# Nanobody mutations against a Rhizobium mongolense GGDEF protein

The target is a GGDEF domain-containing protein from Rhizobium mongolense.

Target sequence: MERIGKNEPVLTLERLPLISELAMIDAAIVAYGQVSDDLHRTNSILQGLAEKDPLTGLANRRTFESYLAAVLTRPAISSPGVAIMMIDIDHFKSVNDTFGHLAGDRSLVAVANVLTSVPWQANHLAARYGGEEFVVVLEECSLEQAIERAEWLRRSVQELNIETGTGPFLRLTASVGIAVANSVSDQPPDIIARADRALYTAKKNGRNNVQVASLDIGISKAG

Starting nanobody, numbered sequentially along the chain: QVQLVESGGGLVQSGDSLRLSCTASGRSISDLAVGWYRQAPGKRRELVADIFPSGNTLYADSVKGRFTISRDNTKDTVYLQMNSLKPEDTAVYYCNADDRKTAVDYWGKGTQVTVSS

In silico complex, binder last:
Amino acid sequence: MERIGKNEPVLTLERLPLISELAMIDAAIVAYGQVSDDLHRTNSILQGLAEKDPLTGLANRRTFESYLAAVLTRPAISSPGVAIMMIDIDHFKSVNDTFGHLAGDRSLVAVANVLTSVPWQANHLAARYGGEEFVVVLEECSLEQAIERAEWLRRSVQELNIETGTGPFLRLTASVGIAVANSVSDQPPDIIARADRALYTAKKNGRNNVQVASLDIGISKAG
Amino acid sequence: QVQLVESGGGLVQSGDSLRLSCTASGRSISDLAVGWYRQAPGKRRELVADIFPSGNTLYADSVKGRFTISRDNTKDTVYLQMNSLKPEDTAVYYCNADDRKTAVDYWGKGTQVTVSS
């Protein structure tokens, strides 16, 4: 075993540390590039998770709220207004309780697929709003057009056959509440609340139907 | 109560046309949405065309441009003109009238359309 190392620190020290520092700098540059690439990939994945529902592939609630806010601030001088639909799967808790969460998840995916197939004929965004709730925003859409699209949606959901793995297919219905922005002063919470009240009415009227928000116009207090 | 009877189905060749009819009895359907559905073997029933009391129509992407739904309220009849038929259009076609006021759907018994290649 040679003892050459004893004498190297003085004369070779500056050369060895300098060469080692350059090699370490090169390694750090390579490592920085790898970390930078990983960070960009991770950020792209995180953006997708921040914008979409992982089960259904629809926009998530946050994306819907941003979209609705942006749409309500756009000028629409001579166009029909903005319509919003709140949609809820009827008796969804019973689906999960009776057939398990896998059948519930299949139901959510199937309804989401119907939402993408509706002939909206307008700029729109469809989103998962909550557990069994969905929402659609339609730009430049009259109330009559919104009702017609909602009826297509409701009828199509009614025709779904959901595999449960046991016996007959699971059948679903959905209830829909519609609201239309009636002034530039409508804020996202206001139109959402009107659509949600219409959805509640749809459920009270026996589910599997479409209801339209009242424009604060009083139905006579007859009863 | 509404009863719906479909007619006009049959066996045709690819590229041919057929016209289906759906005639209502029991009451007027002029204030109802009327839809055509189809069900191919082993598949779920699907909505392919709607006509509303407004006269507005909607079509599934798979039939848009080839199928035309129309209504003659004086005869309480809804038609589906099917042009450029394809083998994948083979199905039983059902007429449905939807009474939104009562939440009651009325269905016909269906008519078979078979398109051979």

All structures here are predictions, and each judgment about binding is calculated from them rather than measured.

## Asp50Ile and Tyr59Phe

The first variant changes two CDR2 residues. Asp50 lies against the target's Trp152 and forms a salt bridge with its Arg155, while Tyr59 only grazes target Pro119 and Trp152.

The pair scores far below the starting design, which remains the parent. The calculation finds no reliable placement for the nanobody. Isoleucine cannot pair with an arginine's charge, so the missing bridge is the likelier cause, although the two mutations are not separated.

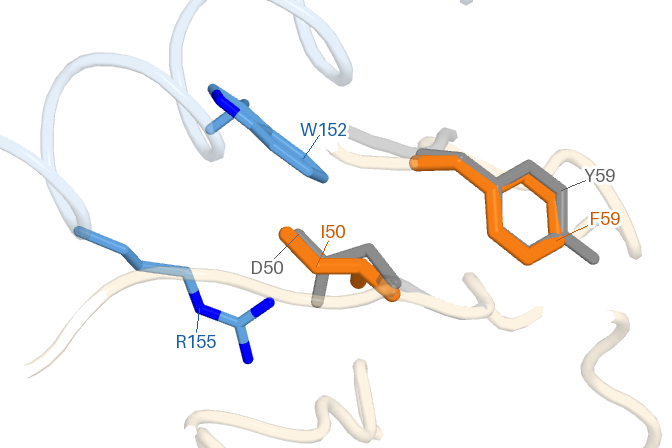
Asp50Ile and Tyr59Phe laid onto the parent's pose, with old side chains gray, new ones orange, and target Trp152 and Arg155 blue. Throughout, dashed lines are the polar contacts of just the one model drawn; only those that persist from model to model count as bonds in the text.

## Ser54Arg

Ser54, also in CDR2, hydrogen-bonds to Glu148 on a target helix. Arginine in its place is strongly disfavored by the calculation.

The new side chain makes a salt bridge with target Glu144 instead, and the nanobody's Arg44 loses contact with target Leu160. Positive charge looks sensible beside these glutamates, but arginine is probably too long to reproduce serine's close fit.

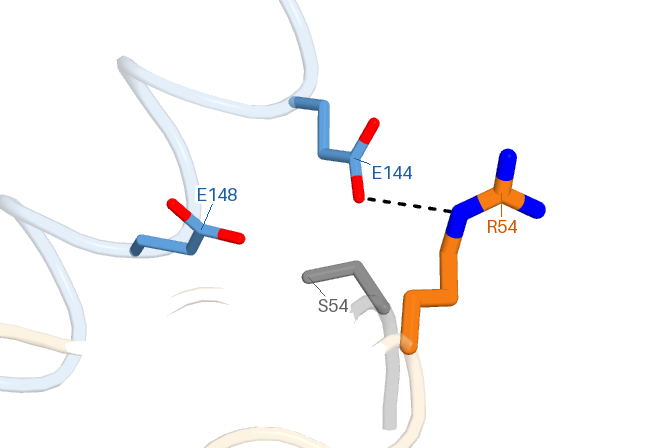
Ser54Arg with target Glu144 and Glu148.

## Ser54Ala and Arg100Ile

Here Ser54 loses the hydroxyl that reaches target Glu148. In CDR3, isoleucine replaces Arg100, which rests on target Glu151, pairs with its charge and hydrogen-bonds to the backbone of target Val210.

The combination is computed to be highly unfavorable, and its pose is too uncertain to interpret. Neither new side chain can make the old polar interactions, but the cost cannot be assigned to one site.

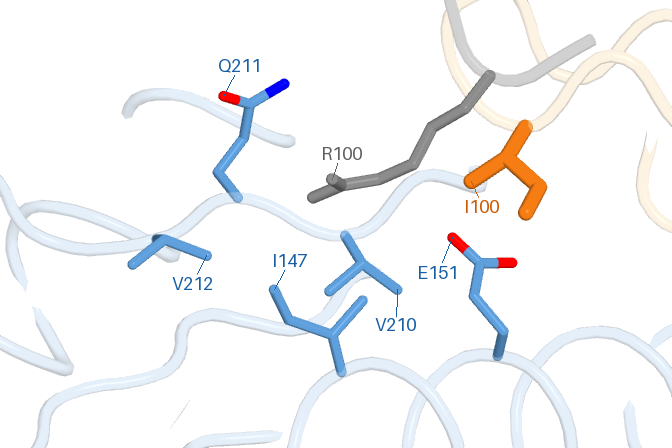
Arg100Ile among target Ile147, Glu151, Val210, Gln211 and Val212.

## Leu32Tyr and Lys101Arg

Neither Leu32 in CDR1 nor Lys101 in CDR3 has a persistent contact with the target. With tyrosine and arginine at these positions, the variant scores above the starting design and becomes the parent.

The new residues form no lasting contacts either, and the nanobody's Asp98 stops packing against target Arg155. The contacts do not explain the gain, and either mutation or both could be responsible.

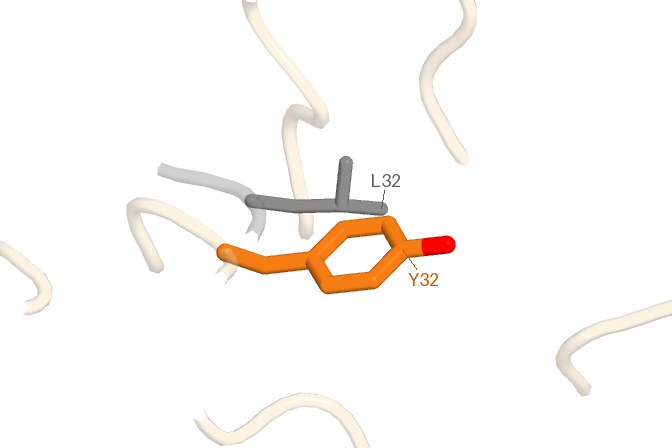
Leu32Tyr, with no target residue near enough to draw.

## Asp50Ile and Ser54Tyr

This variant replaces Asp50, which meets target Trp152 and Arg155, together with Ser54, the partner of target Glu148. It scores far below the parent, with no dependable binding pose.

Isoleucine removes the charge facing the arginine, and tyrosine holds its hydroxyl much farther from the backbone than serine does. Either could plausibly unsettle CDR2.

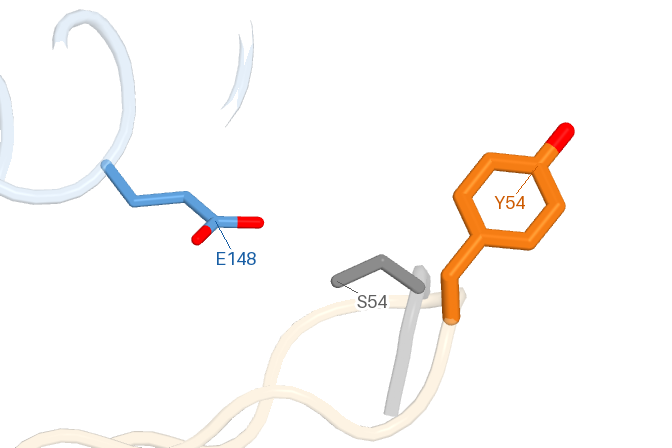
Ser54Tyr overlaid on the parent's pose beside target Glu148.

## Asp50Leu and Phe52Ser

Leucine now replaces the Asp50 that bridges to target Arg155, while serine replaces Phe52, a CDR2 residue lying against target Glu148. The calculation heavily disfavors the pair and cannot settle on a complex.

Leucine resembles aspartate in shape but has no charge, and serine offers little of phenylalanine's surface. The variant probably gives up both a salt bridge and neighboring packing, in unknown proportions.

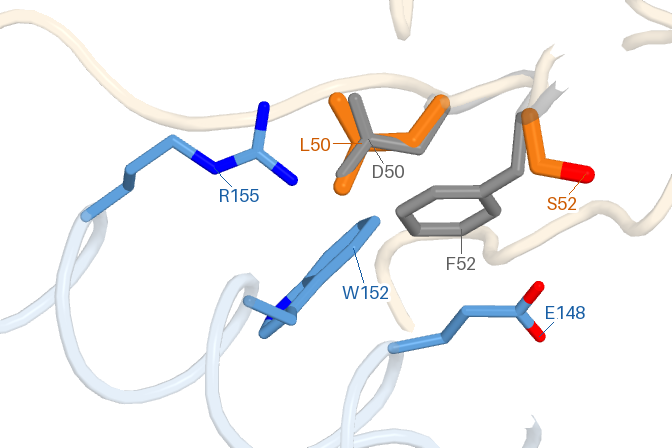
Asp50Leu and Phe52Ser on the parent's pose, with target Glu148, Trp152 and Arg155.

## Thr57Ser and Leu58His

Farther along CDR2, Thr57 just brushes target Gln121, whereas Leu58 nestles among target Pro119, Glu148, Arg149 and Trp152. Changing them to serine and histidine is computed to be very unfavorable.

No trustworthy pose emerges. The leucine is the stronger suspect, since a polar imidazole seems a poor substitute against proline and tryptophan rings, but Thr57Ser may contribute.

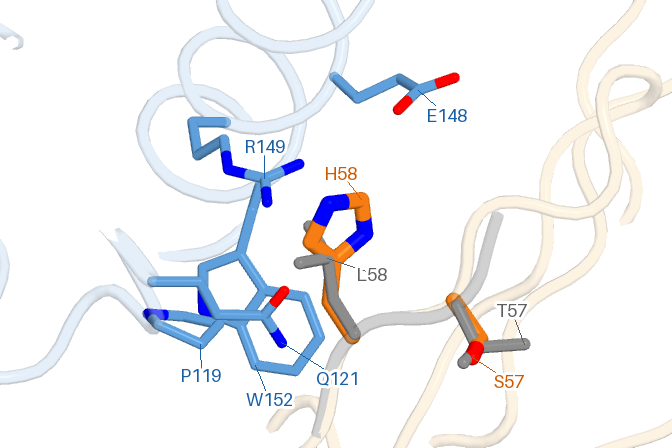
Leu58His and Thr57Ser on the parent's pose, with target Pro119, Gln121, Glu148, Arg149 and Trp152.

## Arg100Leu

In the current parent, the nanobody's Arg100 simply leans on target Glu151. Leucine here is favored by the calculation and is carried forward.

Leu100 keeps that packing, and the like-charge approach between nanobody Asp98 and target Glu151 disappears. Relief of that repulsion may help, and position 100 evidently does not need a positive charge. This casts suspicion on Ser54Ala in the earlier pairing with Arg100Ile, though isoleucine branches differently and the parent has since changed.

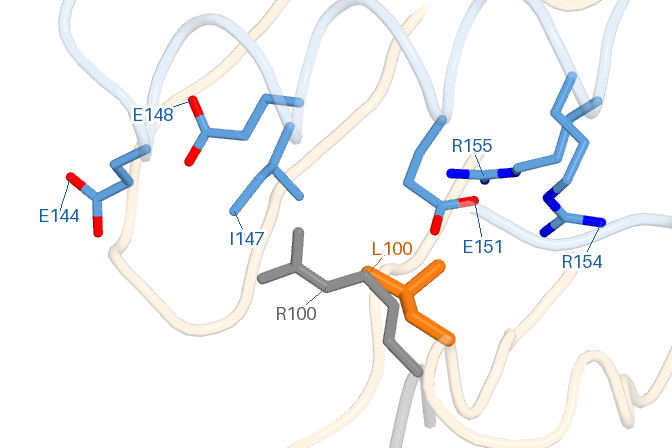
Arg100Leu with target Glu144, Ile147, Glu148, Glu151, Arg154 and Arg155.

## Phe52Leu

The nanobody's Phe52, which covers part of target Glu148, is now mutated alone. The leucine variant scores far below the parent.

Its placement is uncertain, so there are no new contacts to read. Because leucine is also hydrophobic, the result suggests that the size or flat face of the ring matters, whether for meeting the target or for supporting CDR2.

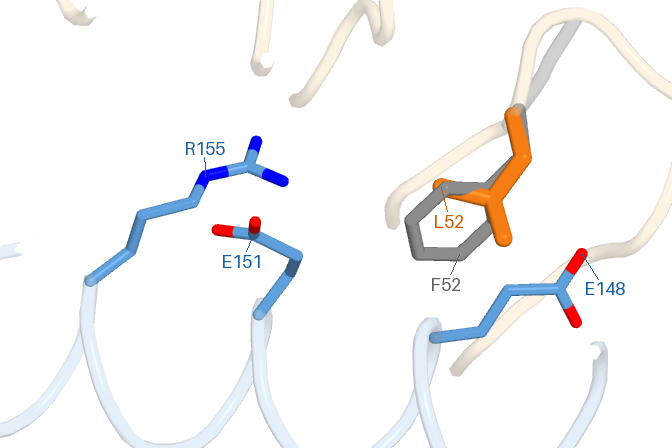
Phe52Leu superposed on the parent's pose near target Glu148, Glu151 and Arg155.

## Ser54Met

Methionine puts a long, flexible, nonpolar side chain where Ser54 hydrogen-bonds to target Glu148. The mutation is computed to be unfavorable.

Met54 lies along target Glu144, Gln145 and Glu148 and makes a backbone hydrogen bond with the last, but the nanobody shifts. Its Tyr37 and Arg45 stop packing against target Glu159, and its Arg44 leaves target Leu160. Although nanobody Leu47 picks up Glu159, like charges now meet: nanobody Arg44 nears target Arg171, and nanobody Glu46 nears target Glu159. The local gain seems outweighed by these framework disturbances.

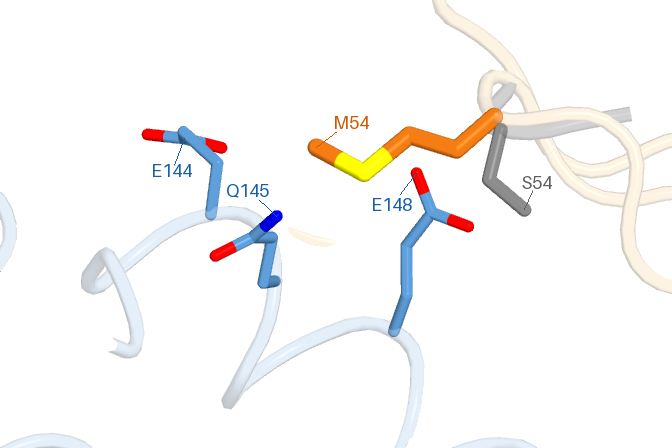
Ser54Met with target Glu144, Gln145 and Glu148, the parent laid onto the new pose.

## Phe52Pro

Proline takes the place of the Phe52 ring that rests against target Glu148. The calculation strongly disfavors it and gives no convincing docked arrangement.

As with leucine, losing the aromatic surface is a likely reason. Proline also restricts the backbone and removes an amide hydrogen, which may distort CDR2.

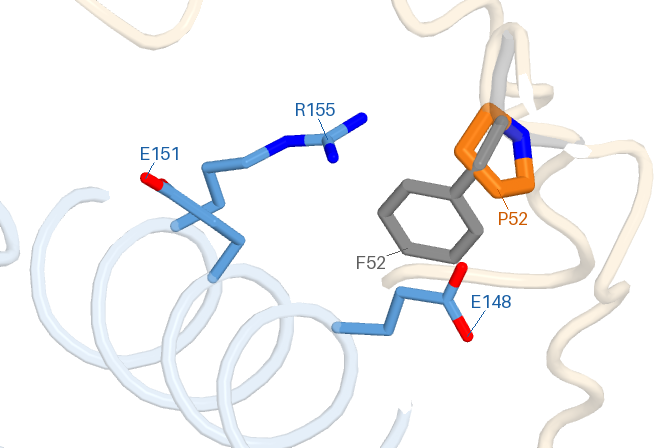
Phe52Pro on the parent's pose, with target Glu148, Glu151 and Arg155.

## Asp98Lys

Asp98 in CDR3 forms a salt bridge with target Arg154, and lysine reverses its charge. The variant scores about level with the parent and is not kept.

Lys98 sits near the like-charged Arg154, and nanobody Leu58 loses its contact with target Glu148. Such tolerance suggests that the original bridge contributes little overall.

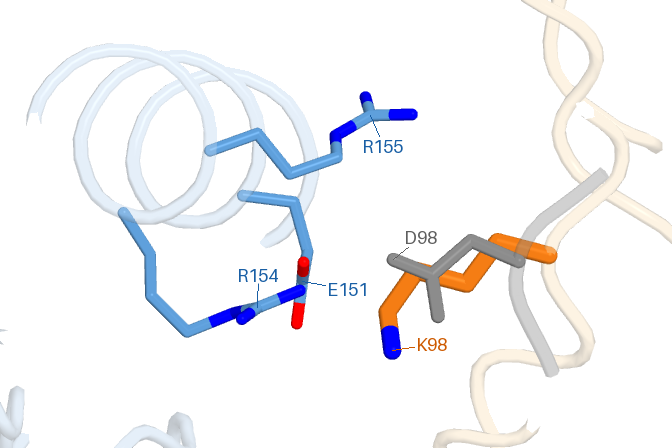
Asp98Lys facing target Glu151, Arg154 and Arg155.

## Leu58Tyr and Ala103Tyr

Tyrosines replace Leu58, seated against target Pro119, Glu148, Arg149 and Trp152, and CDR3's Ala103, which hardly reaches target Asn208. Together they score far below the parent.

The complex is no longer predicted with confidence. As with histidine, a rigid ring bearing a polar group may fit leucine's niche badly, though the added bulk at 103 could also be responsible.

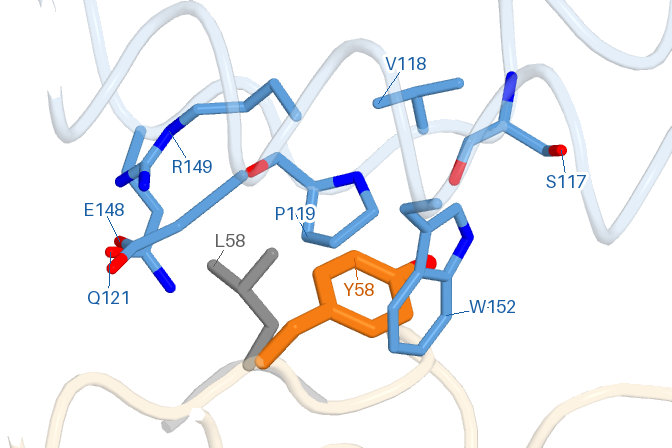
Leu58Tyr on the parent's pose, among target Ser117, Val118, Pro119, Gln121, Glu148, Arg149 and Trp152.

## Ala33Gly

Ala33 in CDR1 makes only glancing contact with target Arg155. Removing its methyl group is disfavored by the calculation.

Gly33 has the same marginal contact, and nanobody Asp98 regains its packing against that arginine, so the contacts offer no clear explanation. Glycine's extra backbone freedom is one possibility.

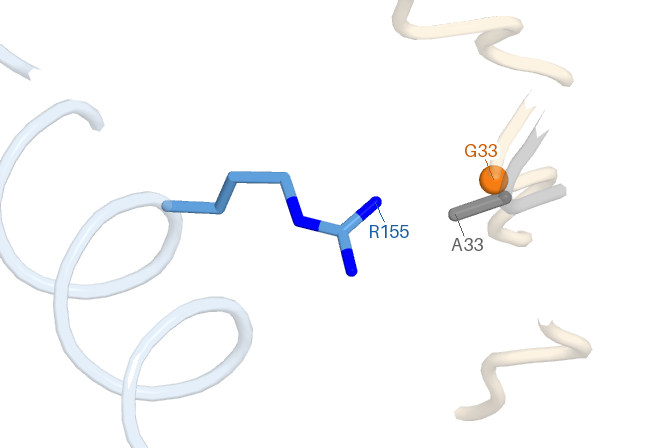
Ala33Gly beside target Arg155.

## Ser54Gln

Glutamine offers a polar but longer alternative to Ser54, the hydrogen-bond partner of target Glu148. This variant scores below the parent.

Gln54 finds no stable partner, the pose moves, and nanobody Leu58 comes away from target Arg149. Taken with arginine and methionine, this suggests that serine's short reach matters and that hydrogen-bonding ability alone is insufficient.

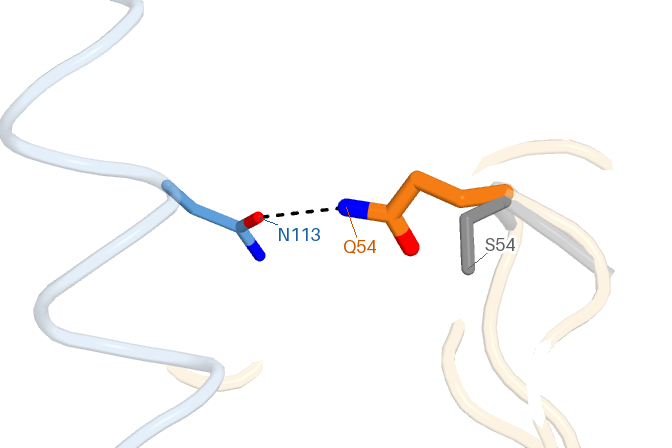
Ser54Gln with target Asn113, the parent laid onto the new pose.

## Ala103Ile

The nanobody's Ala103, which skims target Asn208, grows into a branched isoleucine. The change is computed to be roughly neutral, and the parent stays.

Ile103 makes no consistent target contact. Added hydrophobic surface at this edge of the interface apparently has nothing useful to cover.

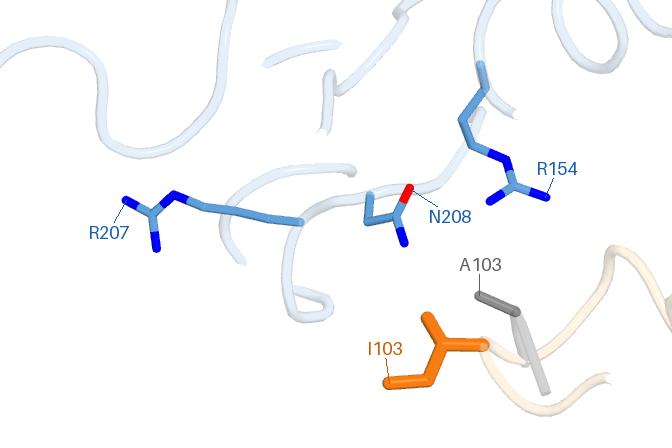
Ala103Ile with target Arg154, Arg207 and Asn208.

## Asp98Leu

Leucine removes the charge that lets the nanobody's Asp98 pair with target Arg154. The variant scores above the parent, and the mutation is kept.

Leu98 packs against target Arg155, as the framework's Leu47 now does too, while nanobody Leu58 loses contact with target Glu148. Arginine has a hydrocarbon stem that a leucine can cover while its charged end pairs with nanobody Asp50. That packing is probably worth more than the old bridge, which the lysine variant also suggests is dispensable.

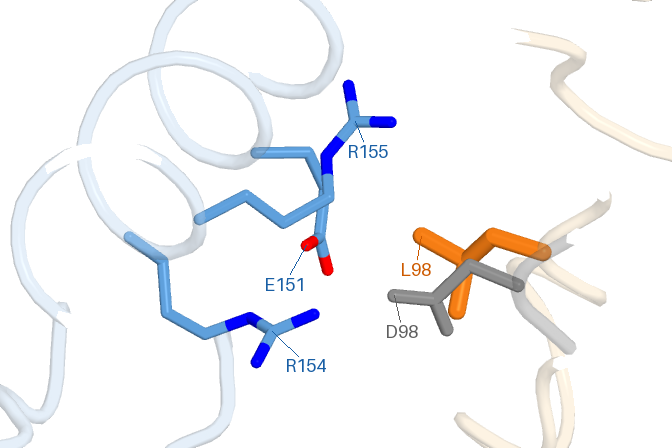
Asp98Leu with target Glu151, Arg154 and Arg155.

## The design with Leu32Tyr, Asp98Leu, Arg100Leu and Lys101Arg

The best design carries these four mutations. It scores far above the starting nanobody, and its interface is predicted with confidence.

Final sequence: QVQLVESGGGLVQSGDSLRLSCTASGRSISDYAVGWYRQAPGKRRELVADIFPSGNTLYADSVKGRFTISRDNTKDTVYLQMNSLKPEDTAVYYCNALDLRTAVDYWGKGTQVTVSS

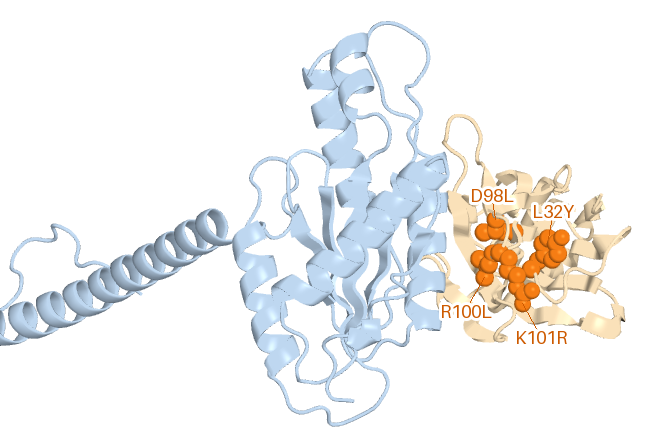
The final complex, with the target pale blue, the nanobody pale orange, and the side chains changed by Leu32Tyr, Asp98Leu, Arg100Leu and Lys101Arg as orange spheres.

## What this target wants from a binder

The predictions favor a CDR2 closely fitted to the helical face bearing target Glu148, Trp152 and Arg155. Single mutations give the clearest evidence, supporting phenylalanine's ring at nanobody position 52 and a small hydrogen-bonding serine at 54, both against Glu148. An acid at nanobody position 50 to pair with Arg155, and a leucine at 58 against target Pro119 and Trp152, also appear preferred, though that evidence comes only from double mutations.

In the model, nanobody Asn56 also hydrogen-bonds to target Glu148, and the framework extends the interface. Its Leu47 and Ala60 cover target Trp152, its Tyr37 and Arg45 meet target Glu159, and its Arg44 rests on target Leu160. None of these nanobody positions is tested by mutation.

In CDR3, the calculation favors leucines at 98 and 100, lying against target Arg155 and Glu151, so a charged target residue need not call for an opposite charge. Nanobody Tyr32 and Arg101 are favored as a pair, for reasons the contacts do not reveal.

The predictions argue against lengthening the binder's residue 54, removing its ring at 52 or putting glycine at 33, and more tentatively against hydrophobic residues at 50 and polar rings at 58. They favor keeping the CDR2 contacts intact and placing aliphatic packing beside them in CDR3.